Nanobody substitutions against phosphoribosyl-ATP pyrophosphatase

The target is phosphoribosyl-ATP pyrophosphatase from Bacillus cereus.

Target sequence: MENTFKLLFETIEERKRNPLPESYTNYLFSKGEDKILKKIGEECTEVIIASKNNDKEELVKEMVDVLYHCFVLLAEKNIPLEDIMEEVTERNGKLSRVGDRREIDTL

Starting nanobody: EVQLVESGGGVVQPGRSLRLSCAASGFNFRFFAMHWVRQAPGKGLEWIGNINIFGATNYNPSLKSLVTISRDDSTNTLYLQMNSLRAEDTAIYYCARDSDFHKTRIEELPYWGKGTLVTVSS

Predicted structure:
Amino acid sequence: MENTFKLLFETIEERKRNPLPESYTNYLFSKGEDKILKKIGEECTEVIIASKNNDKEELVKEMVDVLYHCFVLLAEKNIPLEDIMEEVTERNGKLSRVGDRREIDTL
Amino acid sequence: EVQLVESGGGVVQPGRSLRLSCAASGFNFRFFAMHWVRQAPGKGLEWIGNINIFGATNYNPSLKSLVTISRDDSTNTLYLQMNSLRAEDTAIYYCARDSDFHKTRIEELPYWGKGTLVTVSS
Repeated sequence: MENTFKLLFETIEERKRNPLPESYTNYLFSKGEDKILKKIGEECTEVIIASKNNDKEELVKEMVDVLYHCFVLLAEKNIPLEDIMEEVTERNGKLSRVGDRREIDTL
Repeated sequence: EVQLVESGGGVVQPGRSLRLSCAASGFNFRFFAMHWVRQAPGKGLEWIGNINIFGATNYNPSLKSLVTISRDDSTNTLYLQMNSLRAEDTAIYYCARDSDFHKTRIEELPYWGKGTLVTVSS
């Protein structure tokens, strides 16, 4: 599983270094950050729809689309996948501090 | 320059096995899904199967029990193992590169080798 996401990200980075005219990933890089952000939002909407429809197979496909586009964003902004993995690791076992939320106090 | 060179073809008797190779150069082989396709004399293209960057394989259901696709990323080589060969397996065998994360039709693959002829004859 970890190797699968690492290899997916490495492939996205390879497309950035060595662009291909037929590649959807290269189309996204050519359109830039705002297009990639729009795709993330669109795919998140499809996740919501699939979940509300109780369509497990479609939910998995749309979740993969969200993750893929998020990885394209990381590559676009030159953020290594390792930074994400380190953040996940740092959170393991830590407690969420609800009292640190300023917005709750104003309700 | 992207190059795909198939080898290992030739004349073989029915019932025998044969292993074809596809040597890749001019690109970073490990980051591409690869396909095997064949064309029998006077017929259209027939997809045999593929192997993706994760090493997972998919096969044409009609050929699944007869073929095995593998890859060696350290030598940039794609392989097709064919078993129990029959006269109808006589064809030109091509390897083809696939770079798209999305579904691609076989005729839309942009890079192909020149092919290697396999003749199954007694």

All structures and binding outcomes here come from computation, and none has been measured.

1. Problem: The template, meaning the best design so far, is initially the starting nanobody. What do N28T and F31Y in CDR1 and I53A in CDR2 do to it? Solution: Predicted affinity falls. In the template, N28 grazes target E14, F31 lies against target L7, E10, T11 and E14, and I53 covers target L7 and T11. The variant cannot be placed reliably. Alanine may leave a hydrophobic gap, but this trial does not separate the substitutions.

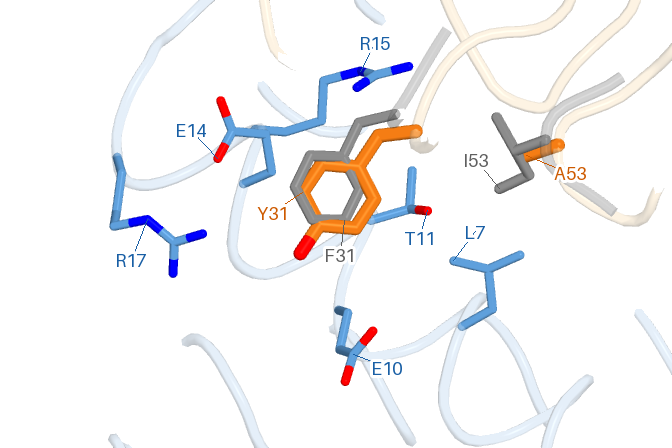
F31Y and I53A near target L7, E10, T11, E14 and R15, with old side chains gray, new ones orange and target residues blue. Only one of the repeated predictions is pictured each time, with dashes for its possible hydrogen bonds; some don't hold up in repeat predictions, and the text doesn't count them.

2. Problem: How does S99D in CDR3 fare? Solution: It underperforms in silico. Binder S99 hydrogen-bonds to target E22 and, through its backbone, to target R15. The variant's position is uncertain, but aspartate would plausibly repel the negatively charged E22.

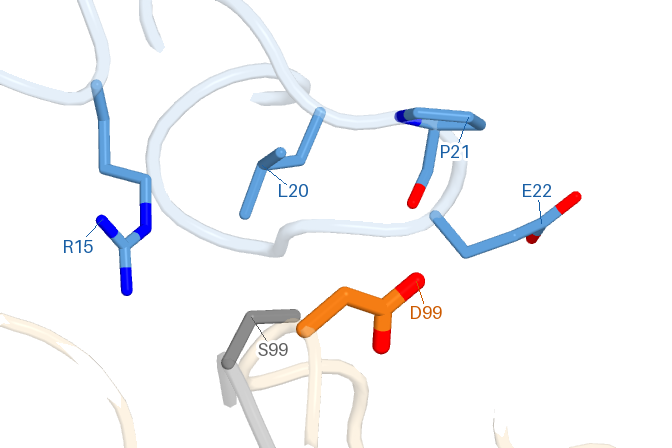
S99D with target R15, L20, P21 and E22.

3. Problem: What follows from N28T in CDR1 with H102F and P110A in CDR3? Solution: The variant is a slightly better predicted binder and becomes the template. Binder H102 rests on target Y24, whereas the more hydrophobic F102 meets target D65 and Y68. T28 still grazes target E14, A110 keeps proline's contact with target E22, and binder R30 gains a salt bridge to target E10. Any of the substitutions could contribute.

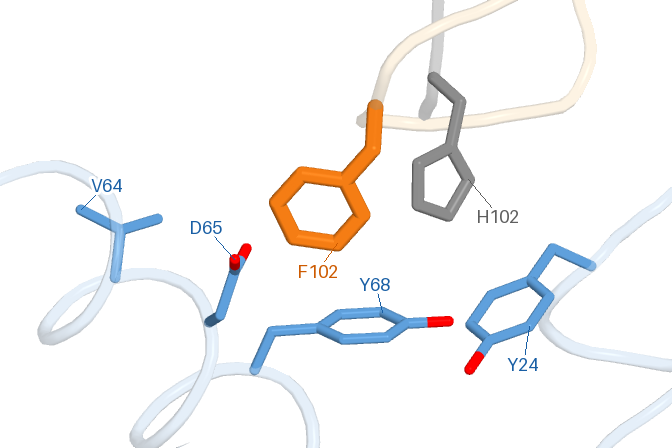
H102F with target Y24, V64, D65 and Y68.

4. Problem: What is the effect of D98N, I106P and L109I in CDR3? Solution: Predicted affinity rises, and all three are kept. None of the old residues touches the target steadily, and of the new ones only N98 brushes it, at R15. Binder F101 gains contact with R15, while R97 loses its salt bridge to target E22 and D100 its hydrogen bond to the target Y24 backbone. Removing a charge and adding a rigid proline may reshape the loop, though the contacts do not settle the cause.

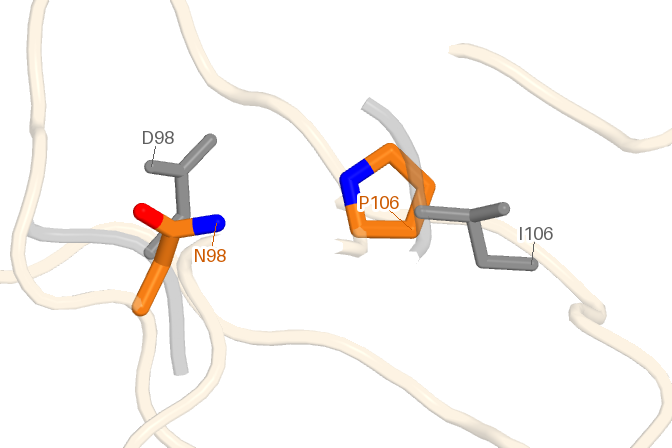
D98N and I106P, with no target residue close enough to draw.

5. Problem: How do F31Y and F32Y in CDR1 combine with I53A in CDR2? Solution: The variant is predicted to bind much more weakly. Template F31 and I53 share target L7 and T11, while F32 lies against target R15 and L20. No dependable arrangement emerges afterwards. Added hydroxyls, lost bulk or both may spoil this packing.

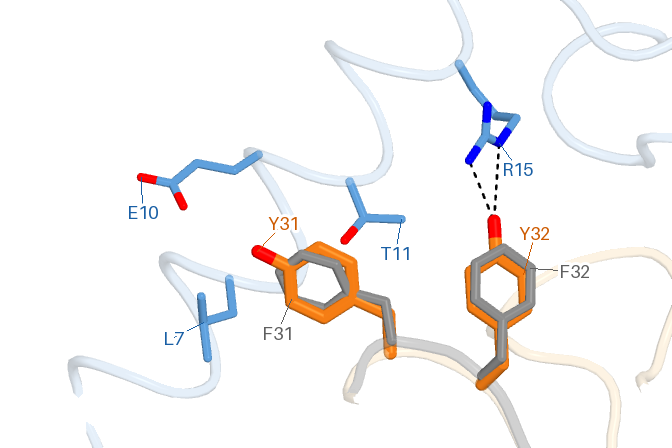
F31Y and F32Y near target L7, E10, T11 and R15, with the old binder overlaid on the new pose.

6. Problem: What does K103G in CDR3 do? Solution: It outperforms the template in silico by a wide margin and is carried forward. Binder K103 only skims target D65, and glycine makes no lasting contact. Elsewhere in the binder, R97 regains its salt bridge to target E22, E108 also meets E22, and R105 settles against target Y24, although F102 loosens from target V64 and Y68. Glycine allows backbone angles that lysine disfavors, so it may let the whole loop seat better.

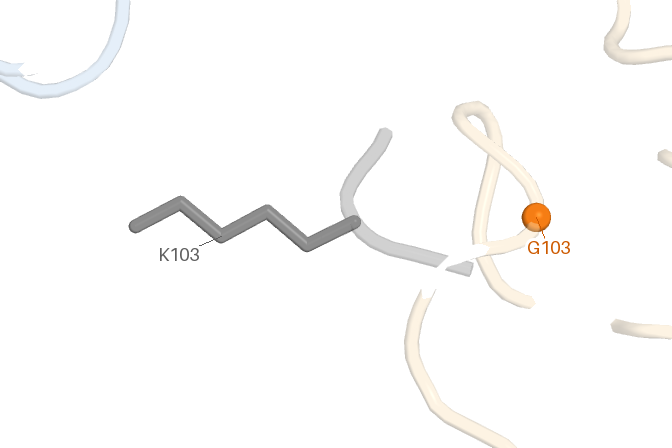
K103G, with the old binder overlaid on the new pose and no target residue close enough to draw.

7. Problem: What comes of F31Y and F32E in CDR1 with I53Y in CDR2? Solution: Predicted affinity falls sharply. The original residues cover the target helix from L7 to R15 and reach L20, while the variant finds no convincing placement. Glutamate removes an aromatic surface, and tyrosine may be too bulky at binder position 53, but neither effect is isolated here.

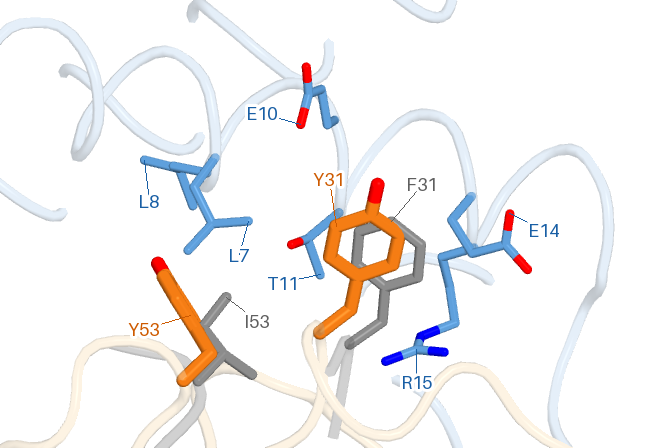
F31Y and I53Y with target L7, L8, E10, T11, E14 and R15.

8. Problem: What happens with A56S in CDR2 and the CDR3 reversions P106I and A110P? Solution: This is a far poorer predicted binder. Template A56 and P106 have no stable target contact, and A110 touches target E22. The variant's placement is unreliable, and these contacts explain little. Moving proline within CDR3 might disturb its shape.

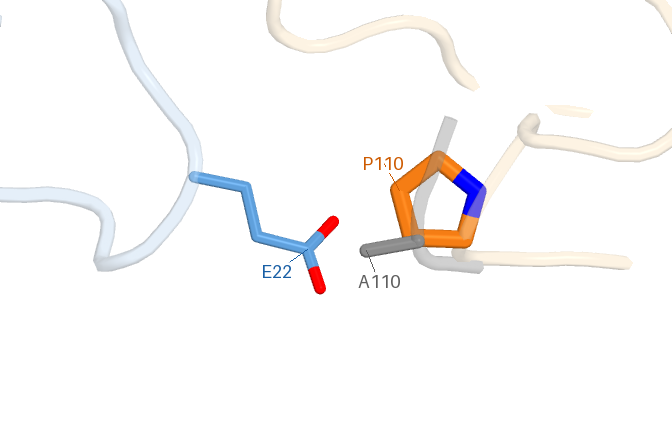
A110P beside target E22.

9. Problem: How does F54H in CDR2 compare with the template? Solution: It is predicted to weaken binding greatly. Binder F54 sits against target T4, L7 and L8, a largely hydrophobic patch. The histidine variant has no trustworthy pose, and its smaller, more polar ring probably suits the leucines poorly.

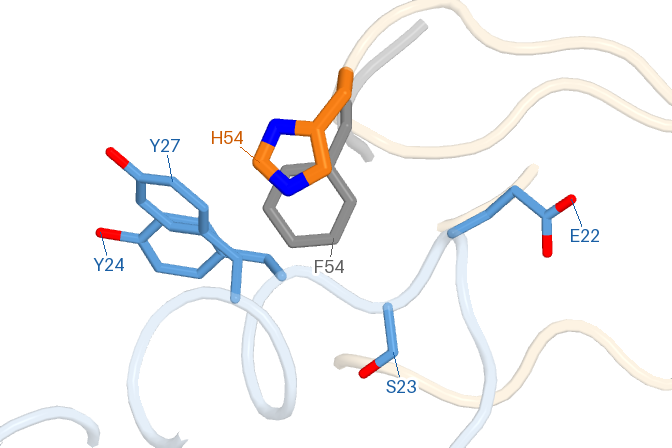
F54H near target E22, S23, Y24 and Y27, with the old binder overlaid on the new pose.

10. Problem: What does F31Y in CDR1 do alone? Solution: Predicted affinity is about unchanged, and the template keeps F31. Both rings contact target L7, E10, T11 and E14, and the backbone hydrogen bond to target R15 persists. The hydroxyl appears tolerated, which points toward the accompanying substitutions in trials 1, 5 and 7, although the first two use earlier templates.

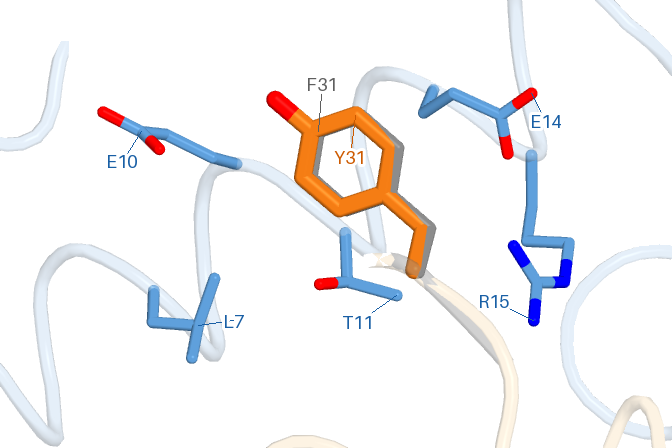
F31Y with target L7, E10, T11, E14 and R15.

11. Problem: What results from F31S in CDR1 with R97W and S99L in CDR3? Solution: The variant underperforms heavily in silico. Template F31 covers the target helix, while R97 and S99 hold target E22 by a salt bridge and a hydrogen bond. No reliable complex emerges. Serine lacks the ring, tryptophan the charge and leucine the hydroxyl, so several losses may add up.

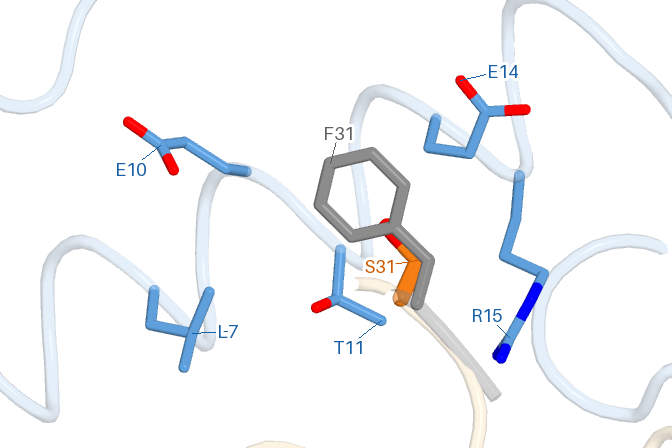
F31S with target L7, E10, T11, E14 and R15.

12. Problem: What does the CDR3 reversion F102H do? Solution: Predicted affinity falls steeply. Binder F102 now only brushes target L8 and V64, and the variant cannot be positioned with confidence. Such light contacts do not explain so large a loss. Phenylalanine may help support the loop's conformation.

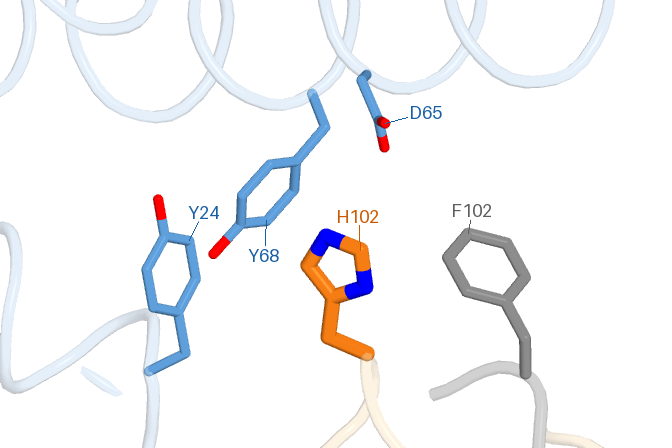
F102H near target Y24, D65 and Y68, with the old binder overlaid on the new pose.

13. Problem: How does F32D in CDR1 fare with F101N and E107R in CDR3? Solution: The combination is a much poorer predicted binder. Template F32 contacts target R15 and L20, F101 nestles among target L8, T11, I12, R15, T25 and Y68, and E107 skims target E22. The new contacts are uncertain. Trading both rings for small polar groups is a likely cause, though the charge reversal may also matter.

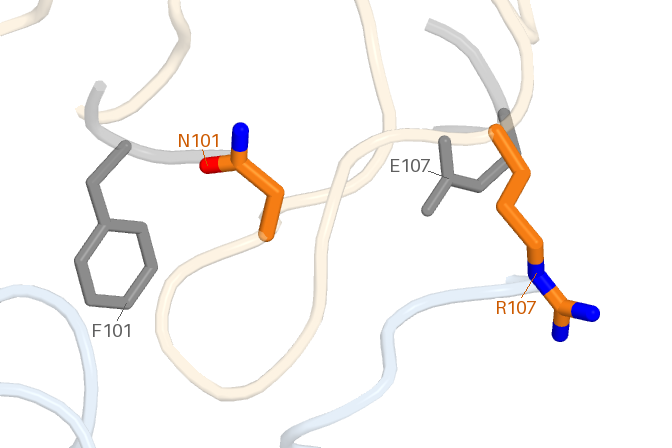
F101N and E107R, with the old binder overlaid on the new pose and no target residue close enough to draw.

14. Problem: What is the effect of F101Y in CDR3? Solution: The variant is predicted to bind far more weakly. Tyrosine keeps target L8 and T11 but loses I12, R15, T25 and Y68, suggesting that the pocket cannot accommodate its hydroxyl. Binder R97 loses its salt bridge and S99 its original hydrogen bonds. New bonds from S99 to the target E22 backbone, and from binder D100 to target R15 and S23, apparently do not compensate.

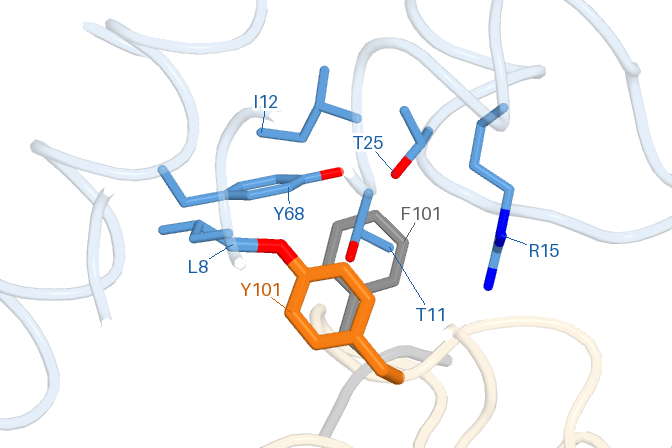
F101Y with target L8, T11, I12, R15, T25 and Y68.

15. Problem: What do F54Y in CDR2 and F101I and E108W in CDR3 do together? Solution: They are predicted to weaken binding substantially. Binder Y54 gains hydrogen bonds to the target backbone at T4 and L8 but stops packing against L8. The smaller I101 no longer reaches target L8 or Y68. W108 stays against target E22 and S23 without glutamate's hydrogen bond to the target Y24 backbone, and binder R97 and S99 lose their bonds to E22. The cost may be spread across these changes.

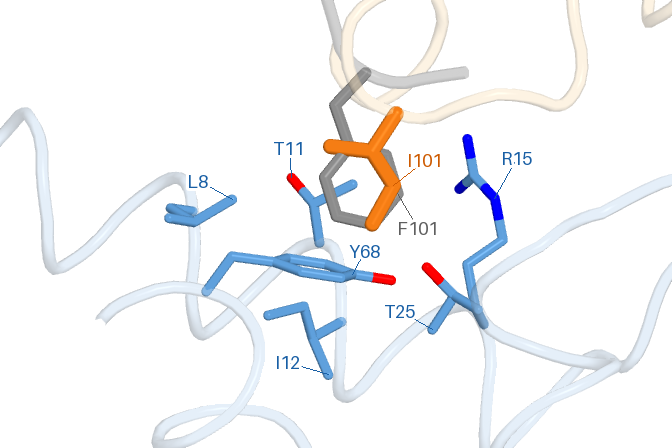
F101I with target L8, T11, I12, R15, T25 and Y68.

16. Problem: How does E108N in CDR3 perform? Solution: It is a poorer predicted binder. Binder E108 lies along target E22 and S23 and hydrogen-bonds to the Y24 backbone, whereas asparagine only grazes these residues. Binder S99 gains contact with S23 but loses its hydrogen bond to E22. The shorter, neutral side chain probably lacks the reach to hold this target loop.

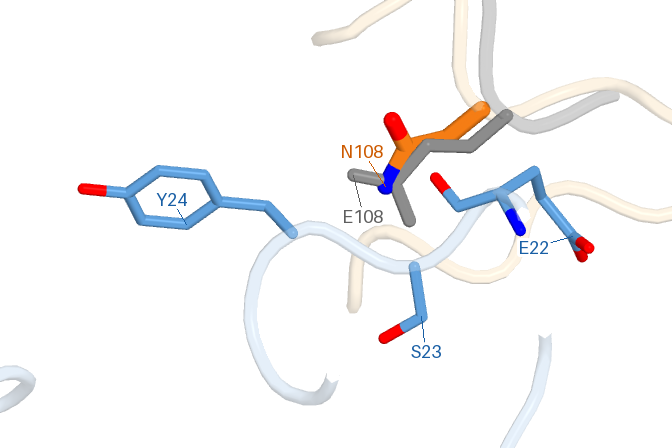
E108N with target E22, S23 and Y24.

17. Problem: What does F32E in CDR1 do alone? Solution: Predicted affinity falls a long way. Binder F32 rests against target R15 and L20, and the variant has no credible placement. Although glutamate could pair with arginine, the site seems to prefer a broad nonpolar face. This substitution could by itself account for trial 7.

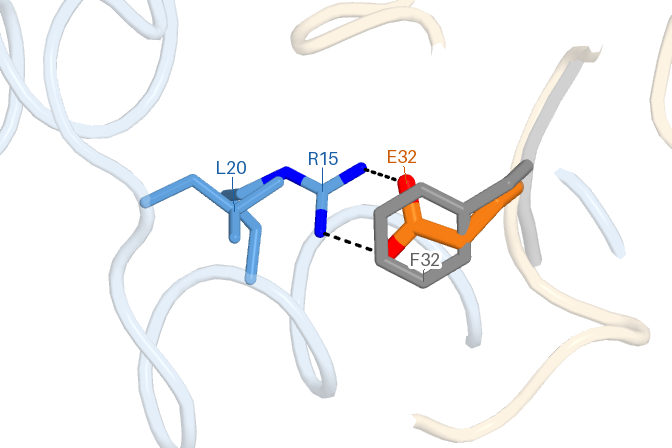
F32E with target R15 and L20.

The best design is the template from trial 6, carrying N28T, D98N, H102F, K103G, I106P, L109I and P110A. It is predicted to bind far more tightly than the starting nanobody, with moderate confidence in the modelled interface.

Final nanobody: EVQLVESGGGVVQPGRSLRLSCAASGFTFRFFAMHWVRQAPGKGLEWIGNINIFGATNYNPSLKSLVTISRDDSTNTLYLQMNSLRAEDTAIYYCARNSDFFGTRPEEIAYWGKGTLVTVSS

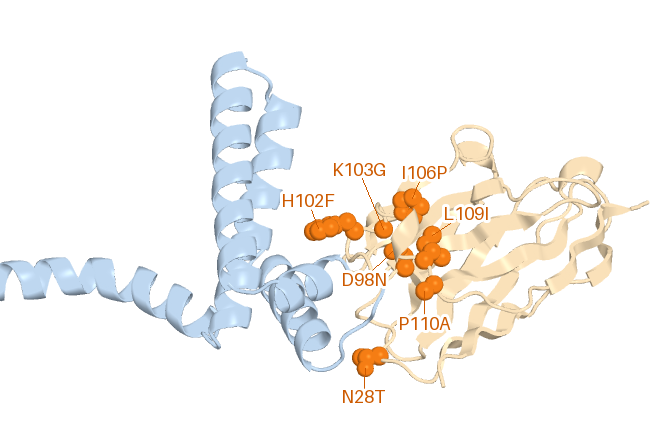
The final complex, with the target pale blue, the binder pale orange and side chains that differ from the start as orange spheres.

The predictions favor hydrophobic side chains against the target's L7 to R15 stretch and its neighbours, supplied by binder F31, F32, I53, F54 and F101. Position 31 accepts tyrosine, but single substitutions argue against tyrosine at 101, histidine at 54 and glutamate at 32. The case for I53 rests only on combined substitutions.

At the target's E22 to Y24 segment, they favor well-placed polar partners: a positive R97, a small hydrogen-bonding S99 and an E108 long enough to reach the target backbone. Aspartate at 99 and asparagine at 108 are best avoided. They also favor binder F102 over histidine and G103 over lysine despite little direct contact, which suggests that this target needs the right CDR3 shape as well as matching side chains.